Side-chain replacements in a minibinder against ribosomal-protein-alanine acetyltransferase

Target sequence: MQYQILPLGENHLPQMMDIEREVFEYPWSASQMKDSILSAHTETWGLFDLNHQLIAFAVISVIFDEAEILNFSVAKSYQHQGFGQKLLAYLMNHLSYKQIEKLFLEVRITNIPAISIYRKYGFEEISIRKNYYRVGDKHEDALVLQATLQIQHSTHYF

Starting binder, 87 residues: MRLRLKGWRALEDRELAEVVQSALGELLEYLASKDDPASRDMAVIAEYGQRKGETADPAELRRLVEKLIPAIRAFLASQGLPADLEV

Modelled complex:
Amino acid sequence: MQYQILPLGENHLPQMMDIEREVFEYPWSASQMKDSILSAHTETWGLFDLNHQLIAFAVISVIFDEAEILNFSVAKSYQHQGFGQKLLAYLMNHLSYKQIEKLFLEVRITNIPAISIYRKYGFEEISIRKNYYRVGDKHEDALVLQATLQIQHSTHYF
Amino acid sequence: MRLRLKGWRALEDRELAEVVQSALGELLEYLASKDDPASRDMAVIAEYGQRKGETADPAELRRLVEKLIPAIRAFLASQGLPADLEV
């Protein structure tokens, strides 16, 4: 299926929130999502089908030469079809042209499919955050993963 | 406000970690009453610095400080505050 990856703006907030509420037990609020779109230190990217339907999105922070995936969501009906990997690959390539050395993320220790994908893209486990995620009445650990990006240089950029 | 980061390169690793956290805490306290764009941006950077500093090994911490000093100095200058953070 063909797709397009574009930066997101405030007009995409309803579609982002639809996915967010569908995918997460404890979703970000609309206010939190809006703040992330408007922040000078975040980039928000969406993967769309050719009918302009939002399939997946990511919110990343970029501070100095490091980036962190703060939110990464794929609409439930589009999961397990490679769209998450397509968006991740795009973001990692994009960041490599921005002189970003390291990309971090946190993932539930039980999310084996996601961890497997991240390892395929060069992420390594660097630490564990105990009891980081709420799961009903209990908490679940998070793995902190890091990828070292291969910085891309071009003499055509000034 | 006066941030106590002068001479930081000579500090031992454990002492540097304590000084950095203290300095960022003071900066964030100063920023708590500010709502201009530059102050909000600096608060994001300072909060990032605290989080990374809590888990950084010594080499990572020193690299973090190398990046923080120019950002803090630029912010202080923009506010008309003393910006001498370098020894």

The target was ribosomal-protein-alanine acetyltransferase from Fastidiosibacteraceae, possibly one domain of it. The site combined strands bearing hydrophobic residues (Ile63, Phe104) and charged ones (Glu66, Glu68, Arg129) with loops bearing His41, Phe64 and Asp65. The binder faced it with helices 2 and 3. All structures and binding effects here were computed, not measured, and may be mistaken. Each variant was compared with its parent, the best design up to that point.

1. Ile45Gln replaced a helix 2 residue that rested against target Phe64. The model said it greatly weakened the interface, and Ile45 stayed. No reliable pose emerged, so a penalty for putting a polar amide beside an aromatic ring was only a plausible guess.

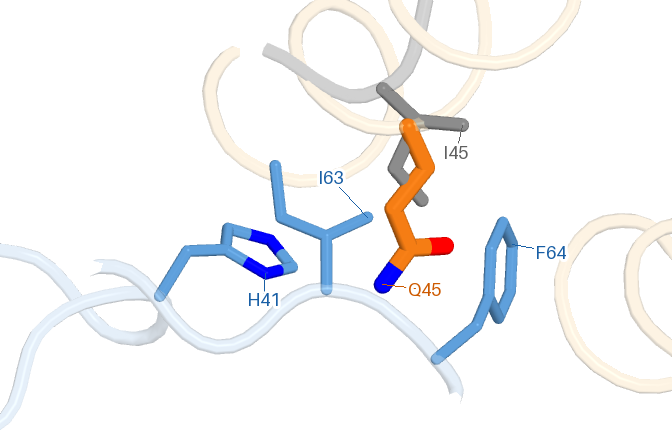
Ile45Gln near target His41, Ile63 and Phe64, with the old side chain gray, the new one orange and target residues blue. In every panel, a dashed line is a polar contact in that particular model; a bond that most other predictions lack is treated as absent in the text.

2. Lys52Arg changed a helix 2 lysine that formed a salt bridge with target Glu66 and touched target Phe104. Relative to the parent, it was predicted to favor complex formation, and it was carried forward. Arginine kept both contacts and also packed against Glu66, despite approaching the target's positive Lys102. Binder Tyr48 gained packing on Glu66, while binder Arg51 and Glu54 gained a backbone hydrogen bond and a salt bridge, respectively, with target Arg129. The flat guanidinium group probably suited a spot offering both charge pairing and packing.

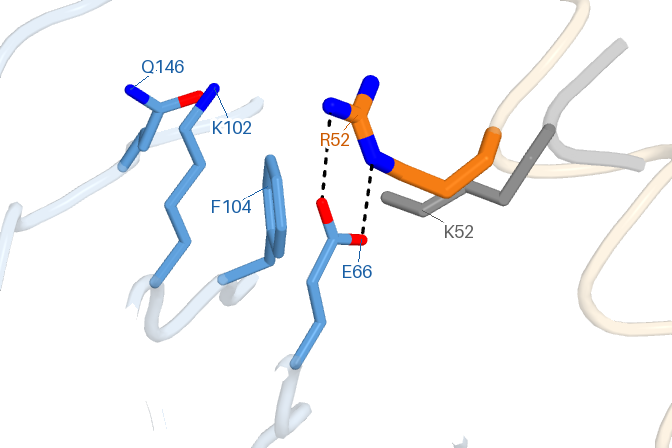
Lys52Arg with target Glu66, Lys102 and Phe104.

3. Arg52Tyr put an aromatic ring in that spot beside target Glu66 and Phe104. It appeared highly detrimental to predicted binding and was dropped. Tyrosine still touched Phe104 but lost the salt bridge, and binder Arg51 lost its backbone hydrogen bond. Aromatic packing alone was apparently insufficient.

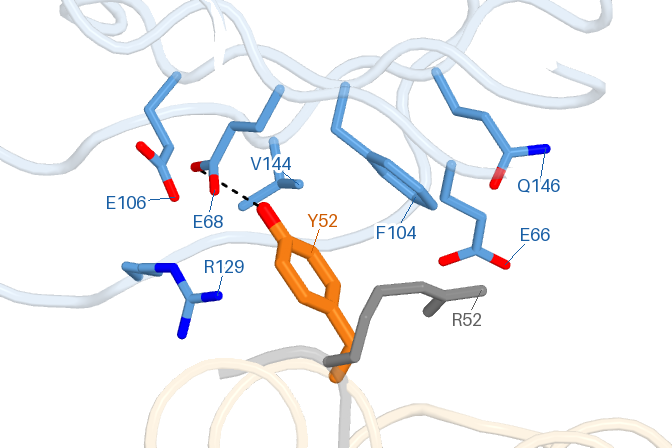
Arg52Tyr with target Glu66, Phe104, Arg129 and Val144.

4. Ala71Leu enlarged a helix 3 residue lying against target Phe64. The model said it strengthened the interface, and this became the parent. Leucine met the same ring and presumably covered it more fully. Farther away, binder Arg40 gained packing and a salt bridge with target Asp35, and binder Asp41 a hydrogen bond to target Ser39.

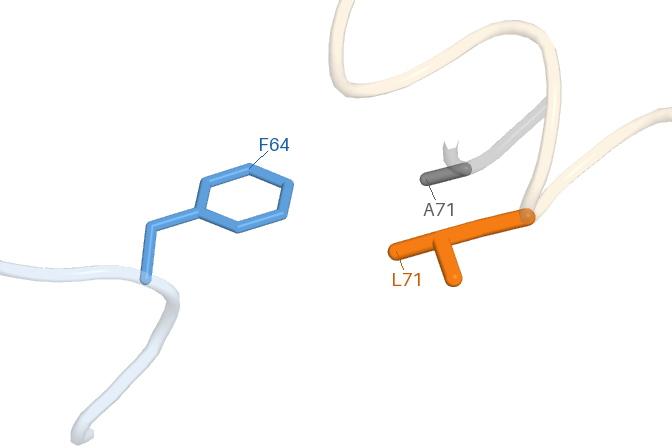
Ala71Leu beside target Phe64.

5. Thr55Gln lengthened a helix 2 residue that touched target Ser127 and Val144. Relative to the parent, it seemed to disfavor the modelled complex, so threonine stayed. Glutamine kept only the Val144 contact, and the backbone hydrogen bond between binder Arg51 and target Arg129 disappeared. The compact threonine may have let this end of the helix sit better.

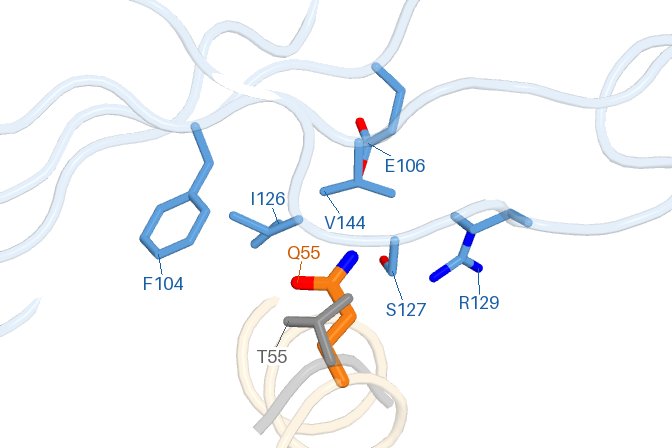
Thr55Gln with target Ser127, Arg129 and Val144.

6. Val44Phe enlarged a helix 2 residue in contact with target His41 and Thr42. It appeared largely inconsequential for predicted binding and was not adopted. The ring touched Thr42 but not His41. Binder Arg52 gained packing on target Glu66, while binder Arg40 lost packing on target Asp35 and binder Asp41 lost its hydrogen bond to target Ser39. Gains and losses may have cancelled.

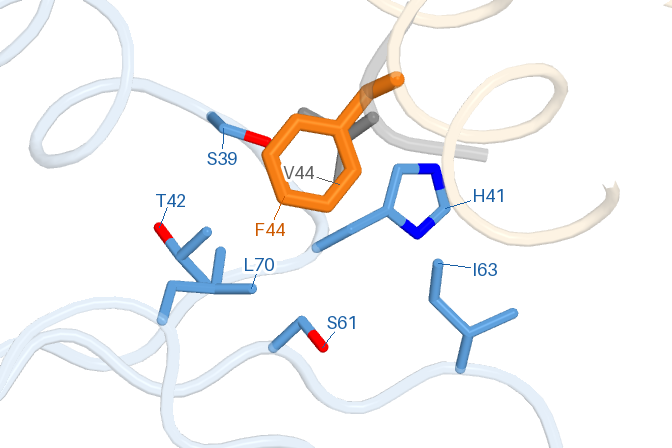
Val44Phe with target Ser39, His41, Thr42 and Leu70.

7. Arg52Lys restored the original residue where arginine paired with target Glu66 and leaned on target Phe104. The model said this sharply weakened the interface, and arginine was retained. Lysine kept the salt bridge but here missed Phe104, and binder Thr55 came away from target Val144. Positive charge alone did not seem to be enough; arginine probably combined it with packing more dependably.

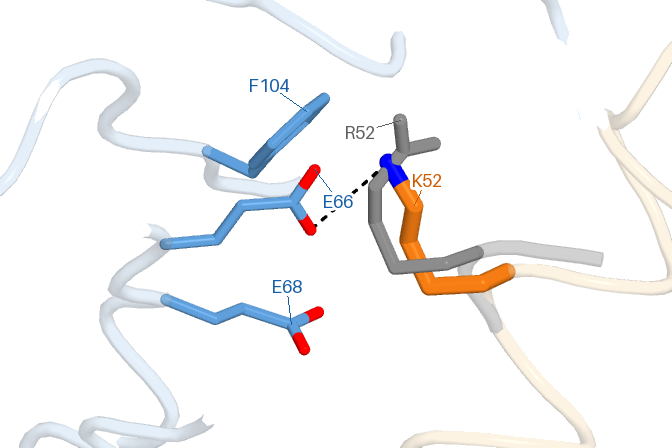
Arg52Lys with target Glu66, Glu68 and Phe104.

8. Ile45Glu introduced an acid where, in this parent, isoleucine lay against target His41. Relative to the parent, it was predicted to disfavor complex formation and was discarded. Glutamate kept that contact and added a hydrogen bond to His41, but binder Arg40, Val44 and Thr55 lost packing on target Asp35, Thr42 and Ser127, respectively. Together with the glutamine variant, this suggested that a hydrophobic residue here seated helix 2 better.

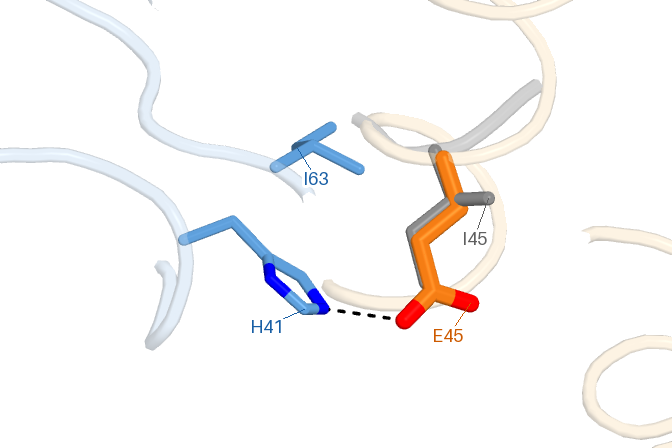
Ile45Glu with target His41 and Ile63.

9. Arg51Gly removed a helix 2 side chain that packed against target Glu68 and Arg129; the residue also made a salt bridge to the former and a backbone hydrogen bond to the latter. The replacement appeared detrimental to computed binding, so Arg51 stayed. Glycine only grazed Arg129. The lost contacts were the likely cause, perhaps compounded by glycine's poor helix propensity.

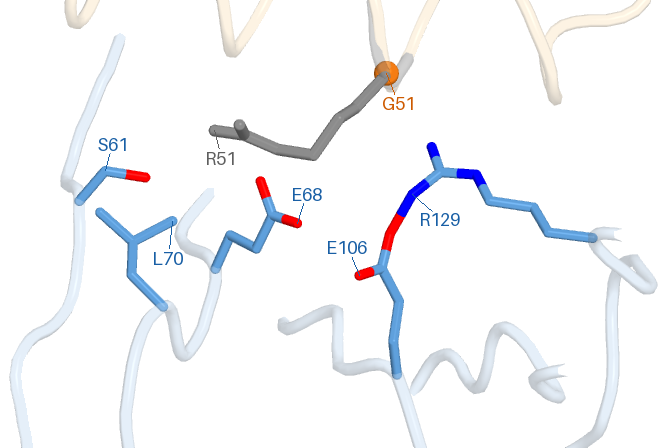
Arg51Gly with target Glu68, Glu106 and Arg129.

10. Ile45His/Arg52Thr/Glu54Asp/Leu71Tyr changed binder residues that met, in order, target His41, Glu66 with Phe104, Arg129, and Phe64. The model said the set severely weakened the interface, and none of it was kept. The variant could not be placed with confidence. Losing Arg52 was a reasonable suspect given the earlier variants, but no single replacement could be blamed.

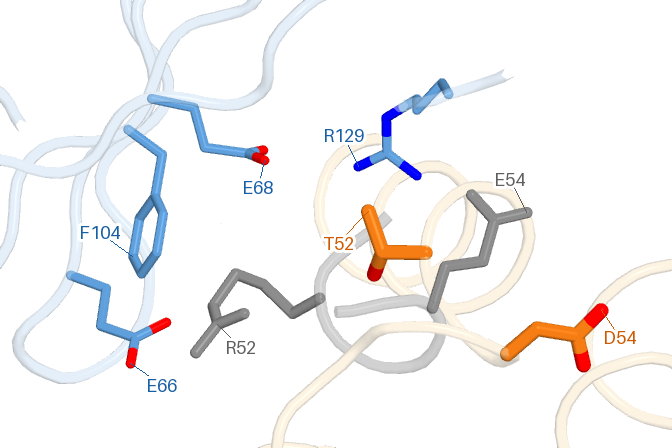
Arg52Thr and Glu54Asp, overlaid on the parent's pose, with target Glu66, Glu68, Phe104 and Arg129.

11. Arg52Ile swapped the arginine contacting target Glu66 and Phe104 for a branched hydrophobic residue. Relative to the parent, it was predicted to strongly disfavor complex formation and was dropped. There was no trustworthy pose to inspect, though a shorter, uncharged side chain could not have preserved the salt bridge.

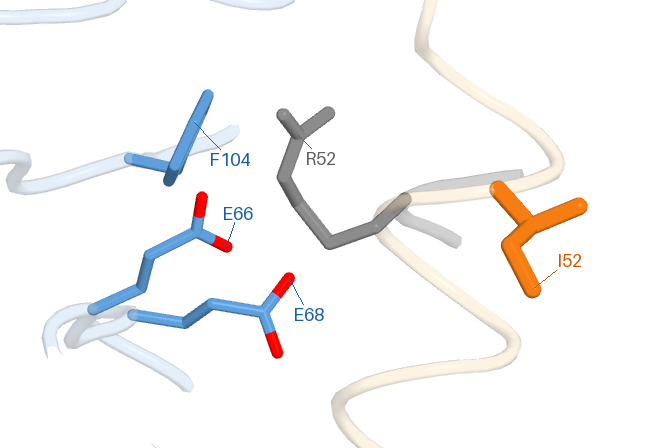
Arg52Ile, overlaid on the parent's pose, with target Glu66, Glu68 and Phe104.

12. Lys67Ile altered a helix 3 lysine that lay against target Phe64 and paired with target Asp65. It appeared very detrimental to modelled binding, and lysine stayed. Isoleucine still touched Phe64, but the salt bridge vanished, and binder Tyr48 and Leu68 both lost contact with that ring. Lysine's charged tip may have helped align the surrounding packing.

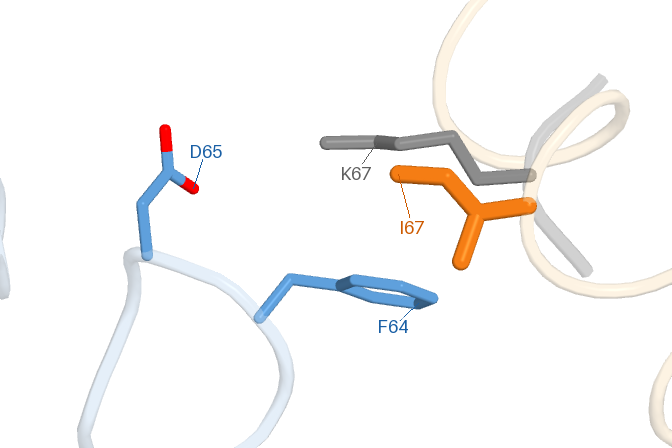
Lys67Ile with target Phe64 and Asp65.

13. Leu71His placed a polar ring where leucine covered target Phe64. The model said it weakened the interface, so leucine was kept. Histidine still reached Phe64, but binder Asp41 lost its hydrogen bonds to target Ser39 and the target Ala40 backbone, and binder Arg40 lost packing on target Asp35. An aliphatic side chain was probably the better partner for this ring.

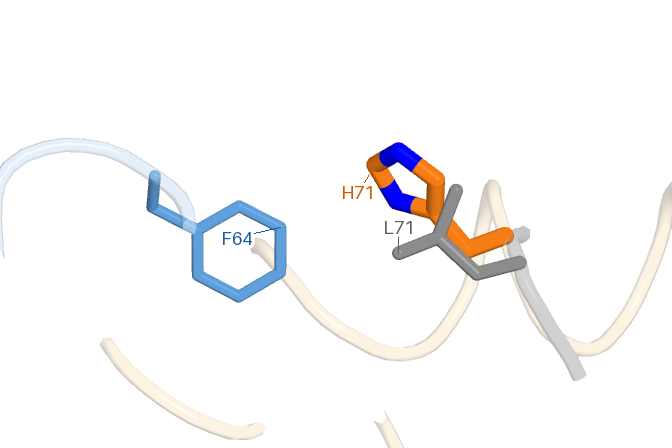
Leu71His beside target Phe64.

14. Leu68Arg put a charge on another helix 3 residue touching target Phe64. Relative to the parent, it seemed to disfavor the predicted complex and was set aside. Arginine hardly reached the ring. Binder Arg63 gained a salt bridge to target Asp65, but binder Glu60 approached the like-charged target Glu66, and binder Thr55 traded target Ser127 and Val144 for Ile126. Losing hydrophobic cover may have shifted the binder.

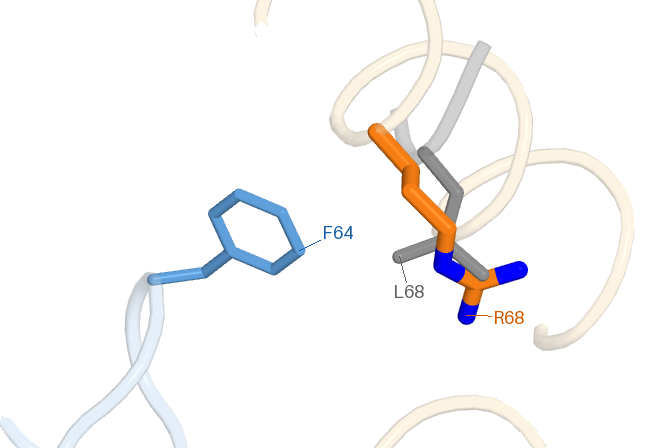
Leu68Arg beside target Phe64.

15. Ala10Lys/Arg40Val/Ala43Lys/Val44Phe changed one loop residue and three in helix 2. Neither alanine had a steady target contact; Arg40 touched target Leu38 and packed and paired with target Asp35, and Val44 touched target His41 and Thr42. The set appeared beneficial to predicted binding and became the parent. Val40 kept the Asp35 packing without the salt bridge, and Phe44 now nestled against target Asp35, Ser36, Ser39, Thr42 and Leu70. Neither lysine engaged the target steadily, and binder Asp41 and Thr55 lost packing contacts. Since Val44Phe alone had changed little, the smaller Val40 may have made room for the ring, but no variant isolated that pair.

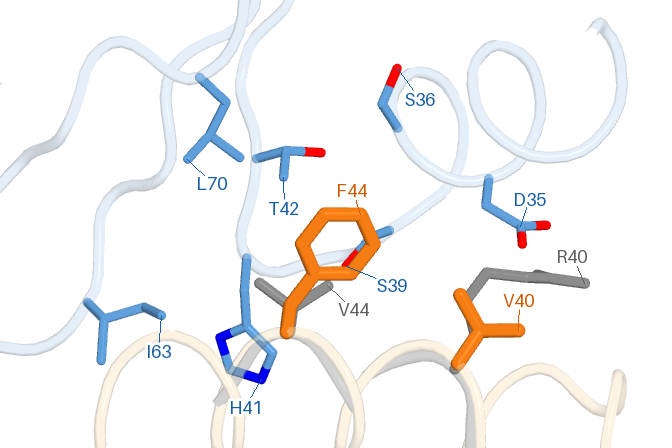
Val44Phe and Arg40Val with target Asp35, Ser36, Ser39, Thr42 and Leu70.

16. Ala59Glu added an acid at a helix 3 position with no lasting target contact. The model said it left the interface essentially intact, and the parent was retained. Glutamate found no steady partner on the target either, which likely explained the indifference.

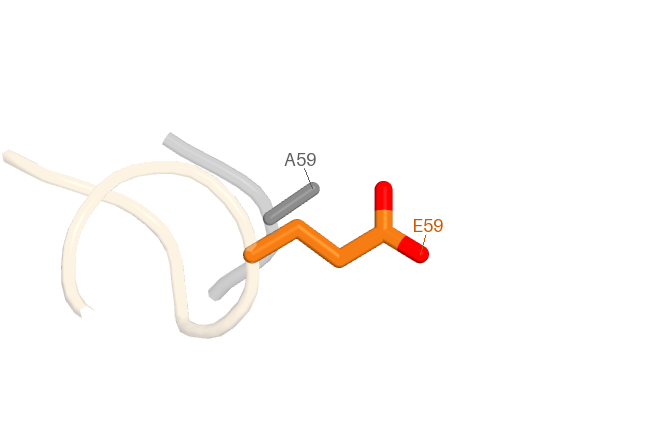
Ala59Glu, with no target residue near enough to draw.

17. Arg2Lys exchanged basic residues at a binder loop position that did not steadily touch the target. Relative to the parent, it seemed to leave predicted complex formation about the same and was not adopted. Lysine preserved the charge and likewise stayed out of the interface.

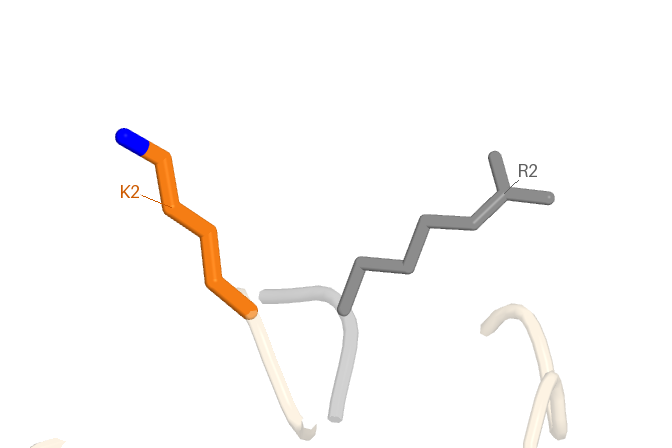
Arg2Lys, with the parent overlaid on the variant's pose and no target residue near enough to draw.

The best design was variant 15, which carried Ala10Lys/Arg40Val/Ala43Lys/Val44Phe/Lys52Arg/Ala71Leu relative to the start. It was predicted to bind far better than the starting design, with a confidently modelled interface.

Final sequence: MRLRLKGWRKLEDRELAEVVQSALGELLEYLASKDDPASVDMKFIAEYGQRRGETADPAELRRLVEKLIPLIRAFLASQGLPADLEV

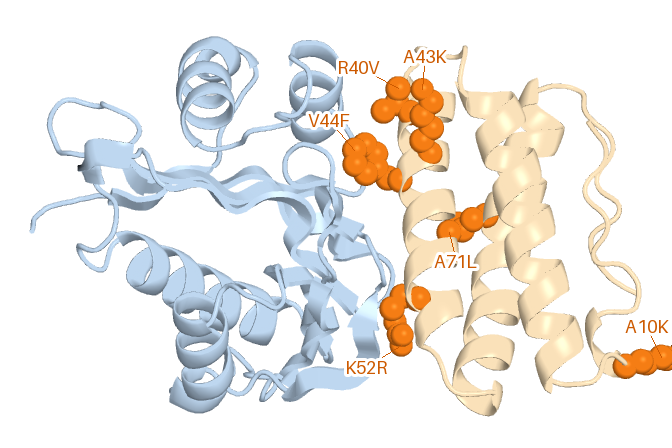
The final complex, with the target pale blue, the binder pale orange and side chains differing from the start as orange spheres.

Overall, the predictions favored hydrophobic cover around target Phe64, supplied by binder Tyr48, Leu68, Leu71 and Lys67. Along the target's charged strands they favored binder Arg51 against target Glu68 and Arg129, a compact Thr55 over glutamine, and Arg52 against target Phe104. Binder Tyr48 also hydrogen-bonded to target Glu66, and binder Glu54 and Glu60 paired with target Arg129 and Lys102, respectively. The earlier salt bridges of binder Arg52 and Lys67 were absent from the final model, so the preference for those residues was firmer than its explanation.

Toward the start of helix 2, the predictions favored a hydrophobic binder Ile45 on target His41, with binder Asp41 hydrogen-bonding to the same target loop. An aromatic binder residue 44 was favored only as part of the set that included Val40. The things to avoid, by these predictions, were polar or charged residues at binder positions 45, 68 and 71, glycine at 51, isoleucine at 67, and every tested substitute for Arg52, even lysine.